A Minibinder for the Htaa Protein

Target, Htaa protein: MQLAVSKQDFGGDNRSWLGSAHGVEGARTVTLDGTKFAAFKKNGTIPSGIPLKEADGKFEPVTDNGDKLAGFLLTAQEFKESAGDVVAPMLERGRVRVSRLPSGAHDVTALTTPNPLFVLVKKGSGR

Starting minibinder: HHHSEEDEEEDRQILRNLRELRTYIREQGMSRREALRLLRWYLRDVGFAGLSERQIRRMARAVVRSVFDQ

The two are predicted to dock like this:
């Protein structure tokens, strides 16, 4: 059996950080811990590209060089009055333009245990 | 130019990642088939620019052999 992968919403217009055309096939559906995203929230939404780690079966922003990168939030999410769980797609492999990640994103090039499923592109040219 | 400092750094990252992917495959308990699929995807979509499909297959098989036949 092939792995179940969400193939929803591969638009890409607000995903300038996403550097690989076929990388979205590596996305999967995860549960975000909505209580952990306050630093990224603007006008009731959080942007795509937030680097994520797994904690207690849910996903939250990477905030420390000791964290293990699990992936990147693939689509922007609305967070209304509730800070509860949010189901969202997470990219698990691909090329990522780190200079285009949202403001406040942790510097994932500084992680002590890099995720080899990602190539972190530091400039705008290249693949 | 393909020999820019950024391109060379990216190539070094890809090479390091290919070495680390062997450990990742072992730690995840991947089957040979799953590992081959991952490496062909990686080399096609994430790896070195300009690889032919034949080169991708050959490199992916070589990495898989280094994990499973050692």
């Amino acid at each position: 059996m092939q792995l179940a992968v969400s193939k929803q919403d591969f638009g890409g217009d607000n995903r300038s950080w996403l550097g690989s055309a076929h990388g979205v096939e590596g996305a999967r559906t995860v549960t975000l811990d909505g209580t952990k995203f306050a630093a990224f929230k603007k006008n009731g939404t959080i942007p795509s590209g937030i680097p994520l780690k797994e904690a207690d079966g849910k996903f939250e922003p990477v905030t420390d060089n000791g964290d293990k990168l699990a992936g990147f939030l693939l689509t922007a999410q609305e967070f209304k009055e509730s800070a509860g769980d949010v189901v969202a797609p997470m990219l698990e492999r691909g090329r990522v333009r780190v200079s285009r990640l949202p403001s406040g994103a942790h510097d994932v090039t500084a992680l002590t245990t890099p995720n080899p499923l990602f190539v972190l592109v530091k400039k705008g040219s290249g693949r | 130019h393909h020999h820019s400092e950024e391109d060379e750094e990216e190539d070094r990252q890809i090479l390091r990642n290919l070495r680390e992917l062997r450990t990742y495959i072992r730690e995840q308990g991947m089957s040979r088939r799953e590992a081959l699929r991952l490496l062909r995807w990686y080399l096609r979509d994430v790896g070195f620019a300009g690889l032919s499909e034949r080169q991708i297959r050959r490199m992916a098989r070589a990495v898989v052999r280094s994990v499973f036949d050692q």

All structures and effects on binding described here come from computational prediction, and none has been measured.

The first trial changes the binder's Glu10 to Leu. This first-helix glutamate forms a salt bridge with target Arg95 and rests against target Val119. Predicted binding rises, and the mutant becomes the working design. Leu10 touches target Val119 and Arg127, while binder Asp7 gains hydrogen bonds to target Ser125 and Gly126. Nonpolar packing and a better hold on this loop apparently outweigh the lost salt bridge.

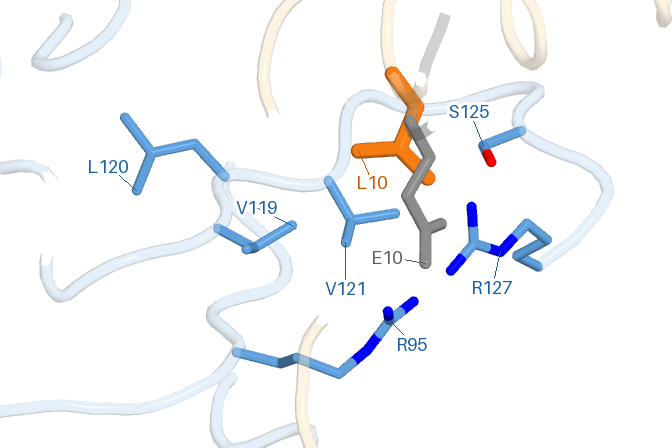
Glu10 to Leu, with the old side chain gray, the new one orange, and target residues, including Arg95, Val119 and Arg127, blue. Each close-up shows one of several predicted models, with close polar atoms joined by dashes; the text counts only contacts that most of the models share.

Farther along the helix, Leu21 lies against target Pro116. Leu21 to Tyr is expected to weaken binding greatly. The tyrosine reaches both Pro116 and Leu117 of the target, so the contacts do not explain the loss, though its large, polar-tipped ring may fit poorly.

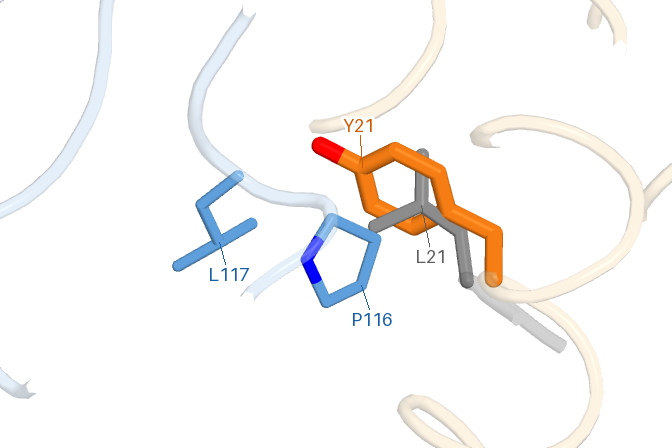
Leu21 to Tyr beside target Pro116 and Leu117.

With Leu21 to Val at the same proline contact, the modelled complex appears less stable than that of the working design. Valine still touches target Pro116, but contacts shift elsewhere, and binder Gln13 no longer packs against target Leu120. The shorter, branched side chain may seat the helix differently.

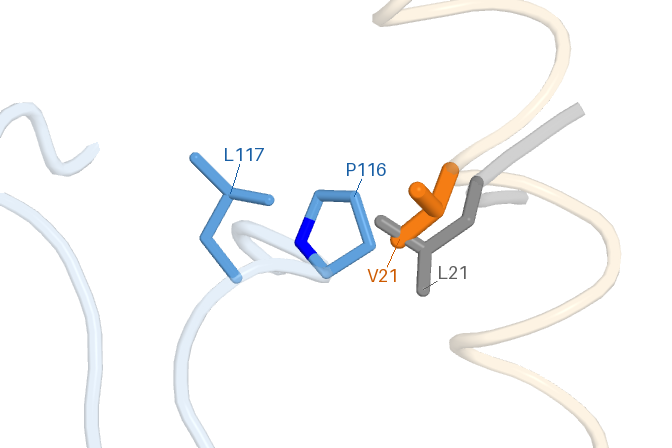
Leu21 to Val beside target Pro116 and Leu117.

The next trial combines Asp45 to Tyr and Val46 to Asp in the binder's second helix. Asp45 touches target His22, while Val46 meets target Gly94, Arg95 and Val119. The model suggests higher affinity, and both mutations enter the working design. Tyr45 stays against His22; Asp46 gives up Val119, keeps its other contacts and hydrogen bonds to target Ser20. Either the aromatic surface or the new polar bond could help, and their effects cannot be separated here.

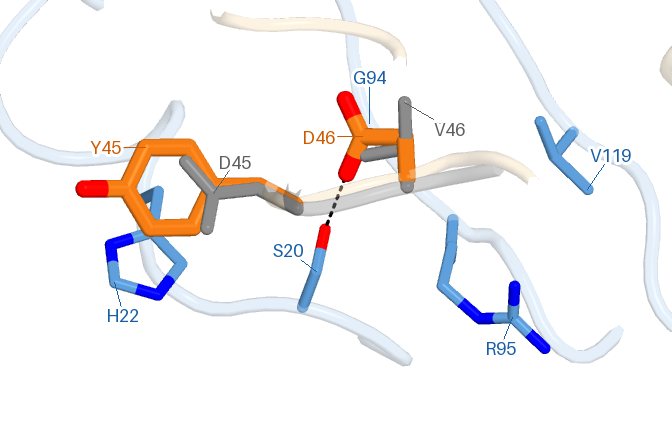
Asp45 to Tyr and Val46 to Asp, with target Ser20, His22, Gly94, Arg95 and Val119.

Ile14 to Thr replaces a first-helix residue that leans on target Val119. Binding drops sharply, according to the model. Thr14 makes no lasting contact, and binder Leu10 also loses Val119. Threonine is probably too small and polar to maintain this hydrophobic cluster.

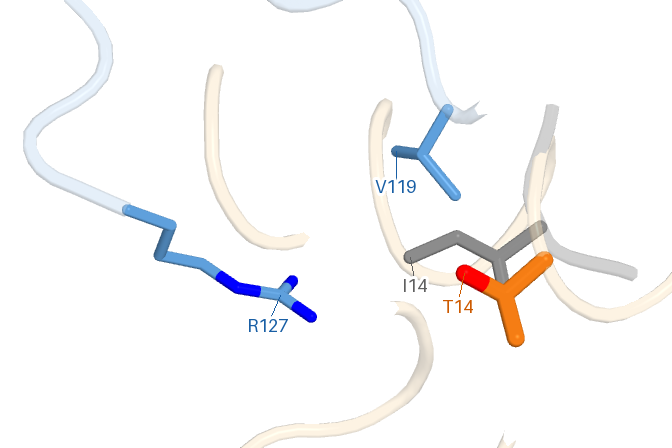
Ile14 to Thr, with target Val119 and Arg127.

Tyr24 to Thr and Leu38 to Phe are tried together, one in each of these two binder helices. Tyr24 rests on target Leu117, while Leu38 only grazes target Arg93 and Leu117. The pair is expected to weaken binding severely. The binder can no longer be placed reliably, so there are no trustworthy contacts to explain the result, and neither mutation can be singled out.

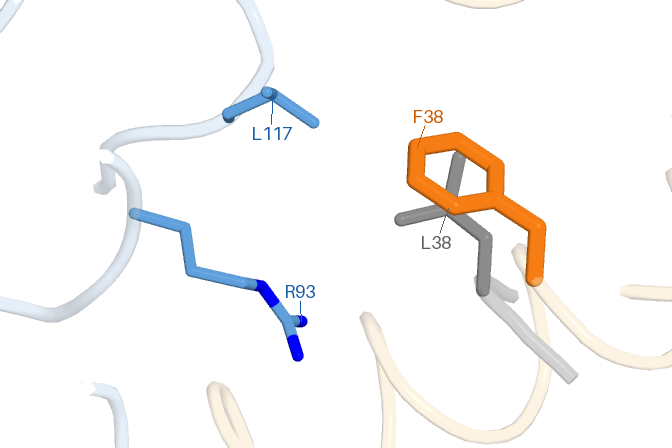
Leu38 to Phe, with target Arg93 and Leu117.

In the first helix, Asp11 forms a salt bridge with target Arg127. Carrying Asp11 to Trp, the predicted complex appears far less stable. Tryptophan finds no steady partner, binder Leu10 loses Arg127, and binder Asp7 loses its bond to target Ser125. The charge pair probably holds this target loop against the helix.

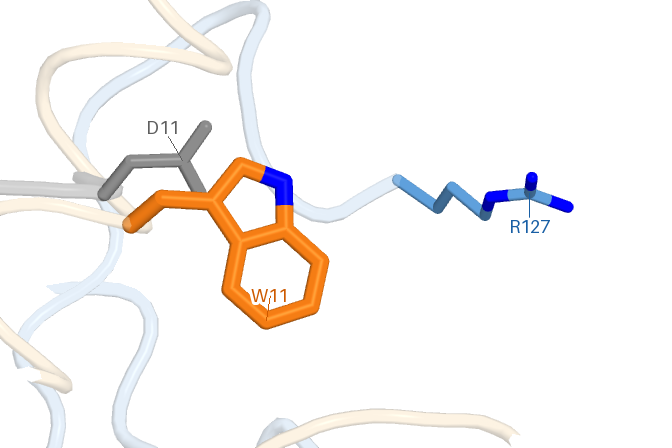
Asp11 to Trp, with target Arg127.

In the second helix, Tyr42 sits against target Val119. The model suggests that Tyr42 to Phe raises affinity, and the working design takes it up. The ring keeps its contact, and binder Asn17 gains a hydrogen bond to the backbone of target Pro116. Removing the hydroxyl may spare the cost of burying a polar group beside valine.

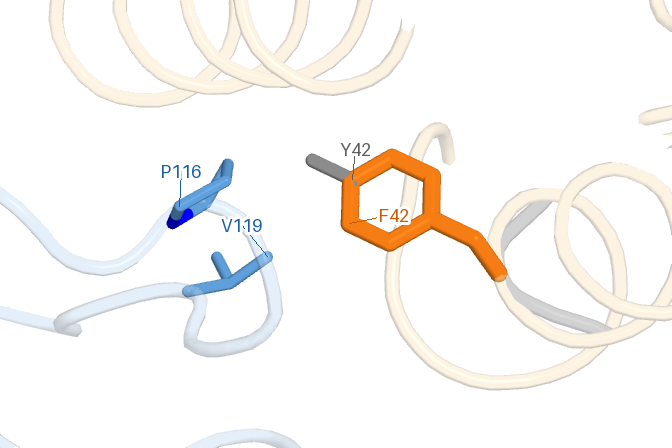
Tyr42 to Phe, with target Pro116 and Val119.

Another trial pairs Asp11 to Leu with Gly47 to Ser. Asp11 supplies the bridge to target Arg127, and Gly47, in a binder loop, bonds through its backbone to target Arg95. Computed binding falls steeply. Leu11 has no steady contact and Ser47 only brushes Arg95. Both polar links are gone, and either loss could contribute.

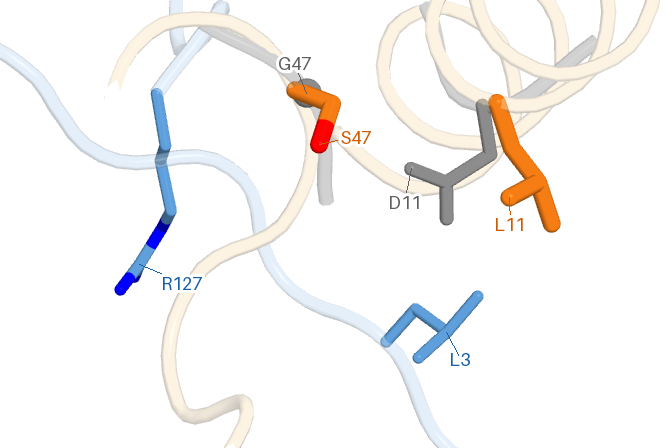
Asp11 to Leu and Gly47 to Ser, with target Leu3 and Arg127.

Leu21 to Ala shortens the binder side chain lying on target Pro116, and is expected to weaken binding. Alanine scarcely reaches the proline, although binder Tyr24 now touches it. Taken with the tyrosine and valine results, this suggests that the site suits leucine's particular size and shape.

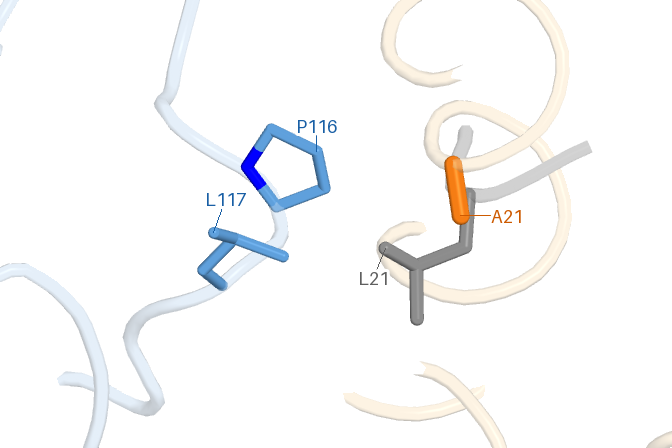
Leu21 to Ala beside target Pro116 and Leu117.

Binder Leu10 contacts target Val119 and Arg127. With Leu10 to Val, the modelled complex appears less stable than that of the working design. Valine only skims target Arg95, Val119 and Val121, and the bridge from binder Asp11 to Arg127 disappears. The position seems to need reach as well as nonpolar character.

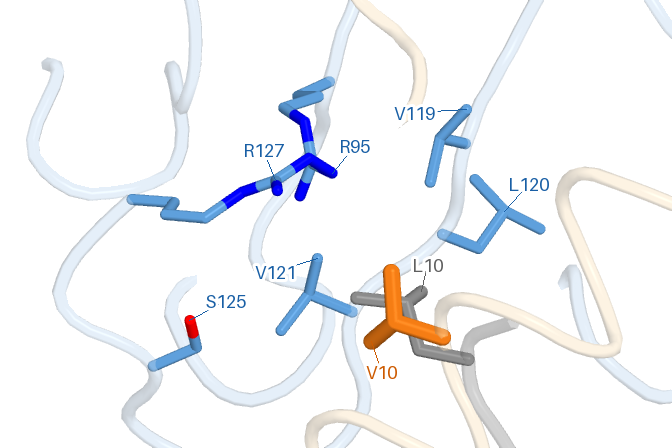
Leu10 to Val, with target residues including Arg95, Val119, Val121 and Arg127.

Ser4 to Asp and Asp11 to Leu come next, both in the first helix. Ser4 has no steady target contact, whereas Asp11 pairs with target Arg127. The model puts affinity much lower than before. Neither new residue engages the target, and binder Leu10 loses Arg127. A carboxylate about two turns away apparently cannot stand in for Asp11.

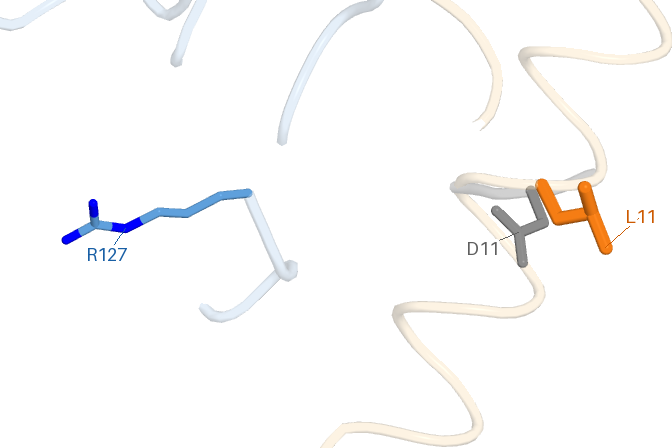
Asp11 to Leu in the double mutant, with target Arg127.

Asp11 to Leu is then tried alone, again replacing the partner of target Arg127. Predicted binding drops sharply. Leu11 makes no lasting contact, and binder Asp7 loses its bond to target Gly126. This mutation is thus enough for a large loss, probably through the missing salt bridge, which leaves the separate effects of Gly47 to Ser and Ser4 to Asp unknown.

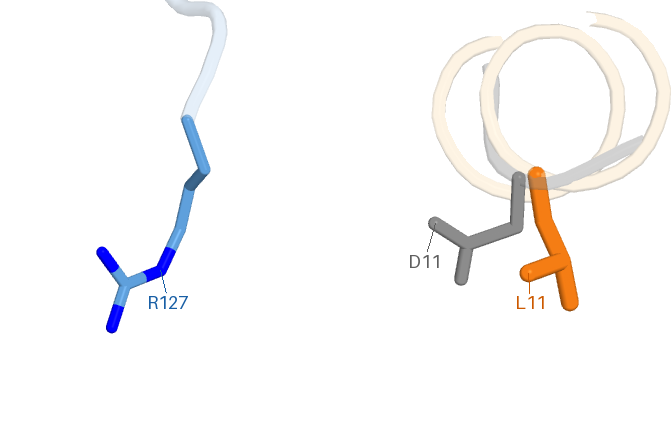
Asp11 to Leu alone, with target Arg127.

Gln13, in the first helix, touches target Val119 and Leu120 and hydrogen bonds to the latter's backbone. Gln13 to Met is expected to weaken binding greatly. Methionine meets target Val121 instead, and binder Glu9 loses its salt bridge to target Lys122. The glutamine amide likely aligns the helix with the target strand through a bond that methionine cannot replace.

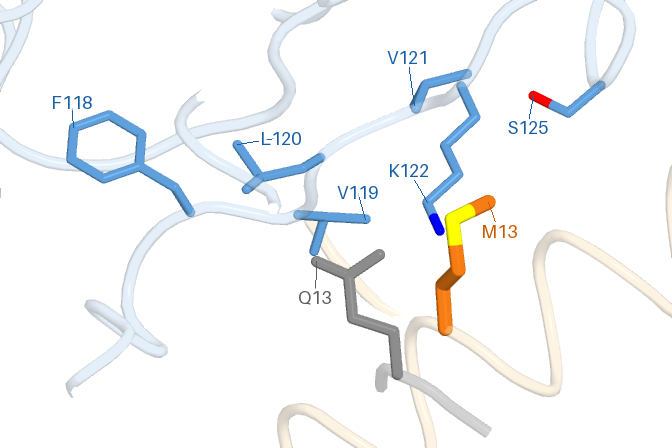
Gln13 to Met, with target residues including Val119, Leu120, Val121 and Lys122.

Ile14 to Tyr puts a ring where the binder's isoleucine meets target Val119. The computed complex appears far less stable. Tyr14 keeps that contact and hydrogen bonds to target Arg95, but binder Phe42 loses Val119, and binder Asp46 loses target Ser20 and Gly94. The ring may crowd the second helix out of position.

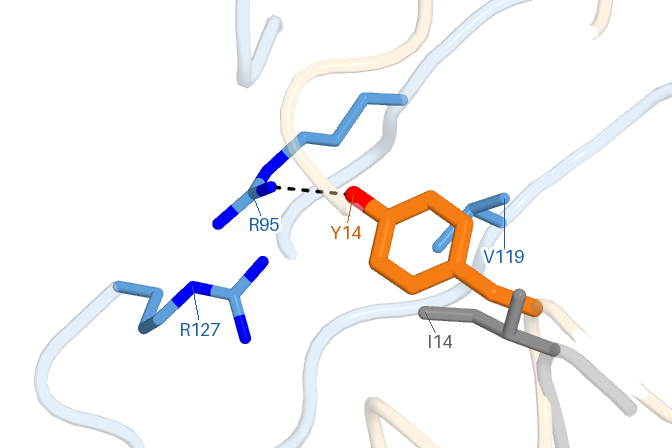
Ile14 to Tyr, with target Arg95, Val119 and Arg127.

Ile14 to Arg places a charged side chain at the same contact with target Val119. The model suggests much lower affinity. Arg14 retains Val119 and bonds to the backbone of target Arg127, but lies near the positive charges of target Arg95 and Arg127, and binder Asp11 loses its salt bridge. Repulsion is a likely cause.

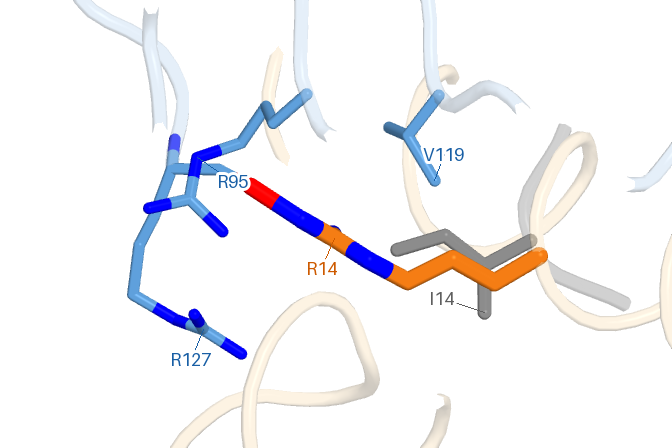
Ile14 to Arg, with target Arg95, Val119 and Arg127.

Leu10 to Trp enlarges the binder residue touching target Val119 and Arg127. Binding falls steeply in the prediction. Tryptophan spreads across target Arg95, Val96, Arg97, Val119 and Val121, yet binder Glu6, Asp7 and Glu9 lose their links to target Gly124, Gly126 and Lys122, respectively. Its bulk probably pries the start of the helix away from the target loop.

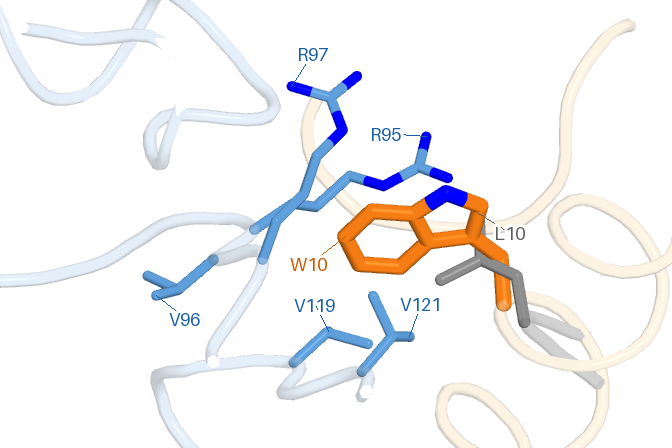
Leu10 to Trp, with the old binder laid onto the new pose beside target Arg95, Val96, Arg97, Val119 and Val121.

The best design overall carries Glu10 to Leu, Tyr42 to Phe, Asp45 to Tyr and Val46 to Asp. Its interface is modelled with confidence, and it is predicted to bind far better than the starting minibinder.

Final sequence: HHHSEEDEELDRQILRNLRELRTYIREQGMSRREALRLLRWFLRYDGFAGLSERQIRRMARAVVRSVFDQ

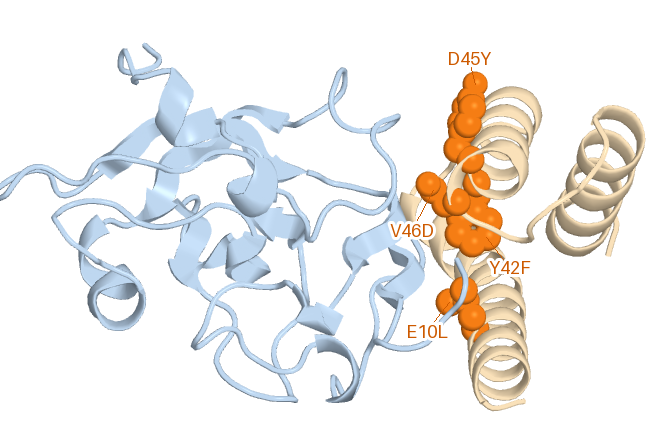
The whole final complex, with the target pale blue, the binder pale orange and the side chains that differ from the start as orange spheres.

The predictions favor a binder that surrounds target Val119 with well-fitted nonpolar side chains: Leu10, Ile14 and Phe42. Nearby, binder Leu21 covers target Pro116 and binder Tyr24 rests on target Leu117. Polar groups appear to hold this arrangement in place, notably a carboxylate at binder position 11 for target Arg127 and an amide at binder position 13 for the backbone of target Leu120. Binder Asp7, Glu9 and Asn17 add further polar links, though none is tested by mutation. Binder Tyr45 and Asp46 are favored as a pair, facing target His22 and Ser20.

The predictions disfavor removing the binder's Asp11 charge or Gln13 amide, placing a positive charge near target Arg95 and Arg127, and either shrinking or enlarging the aliphatic side chains at binder positions 10, 14 and 21. On this surface, a bulky residue that gains contacts of its own often costs its neighbors theirs.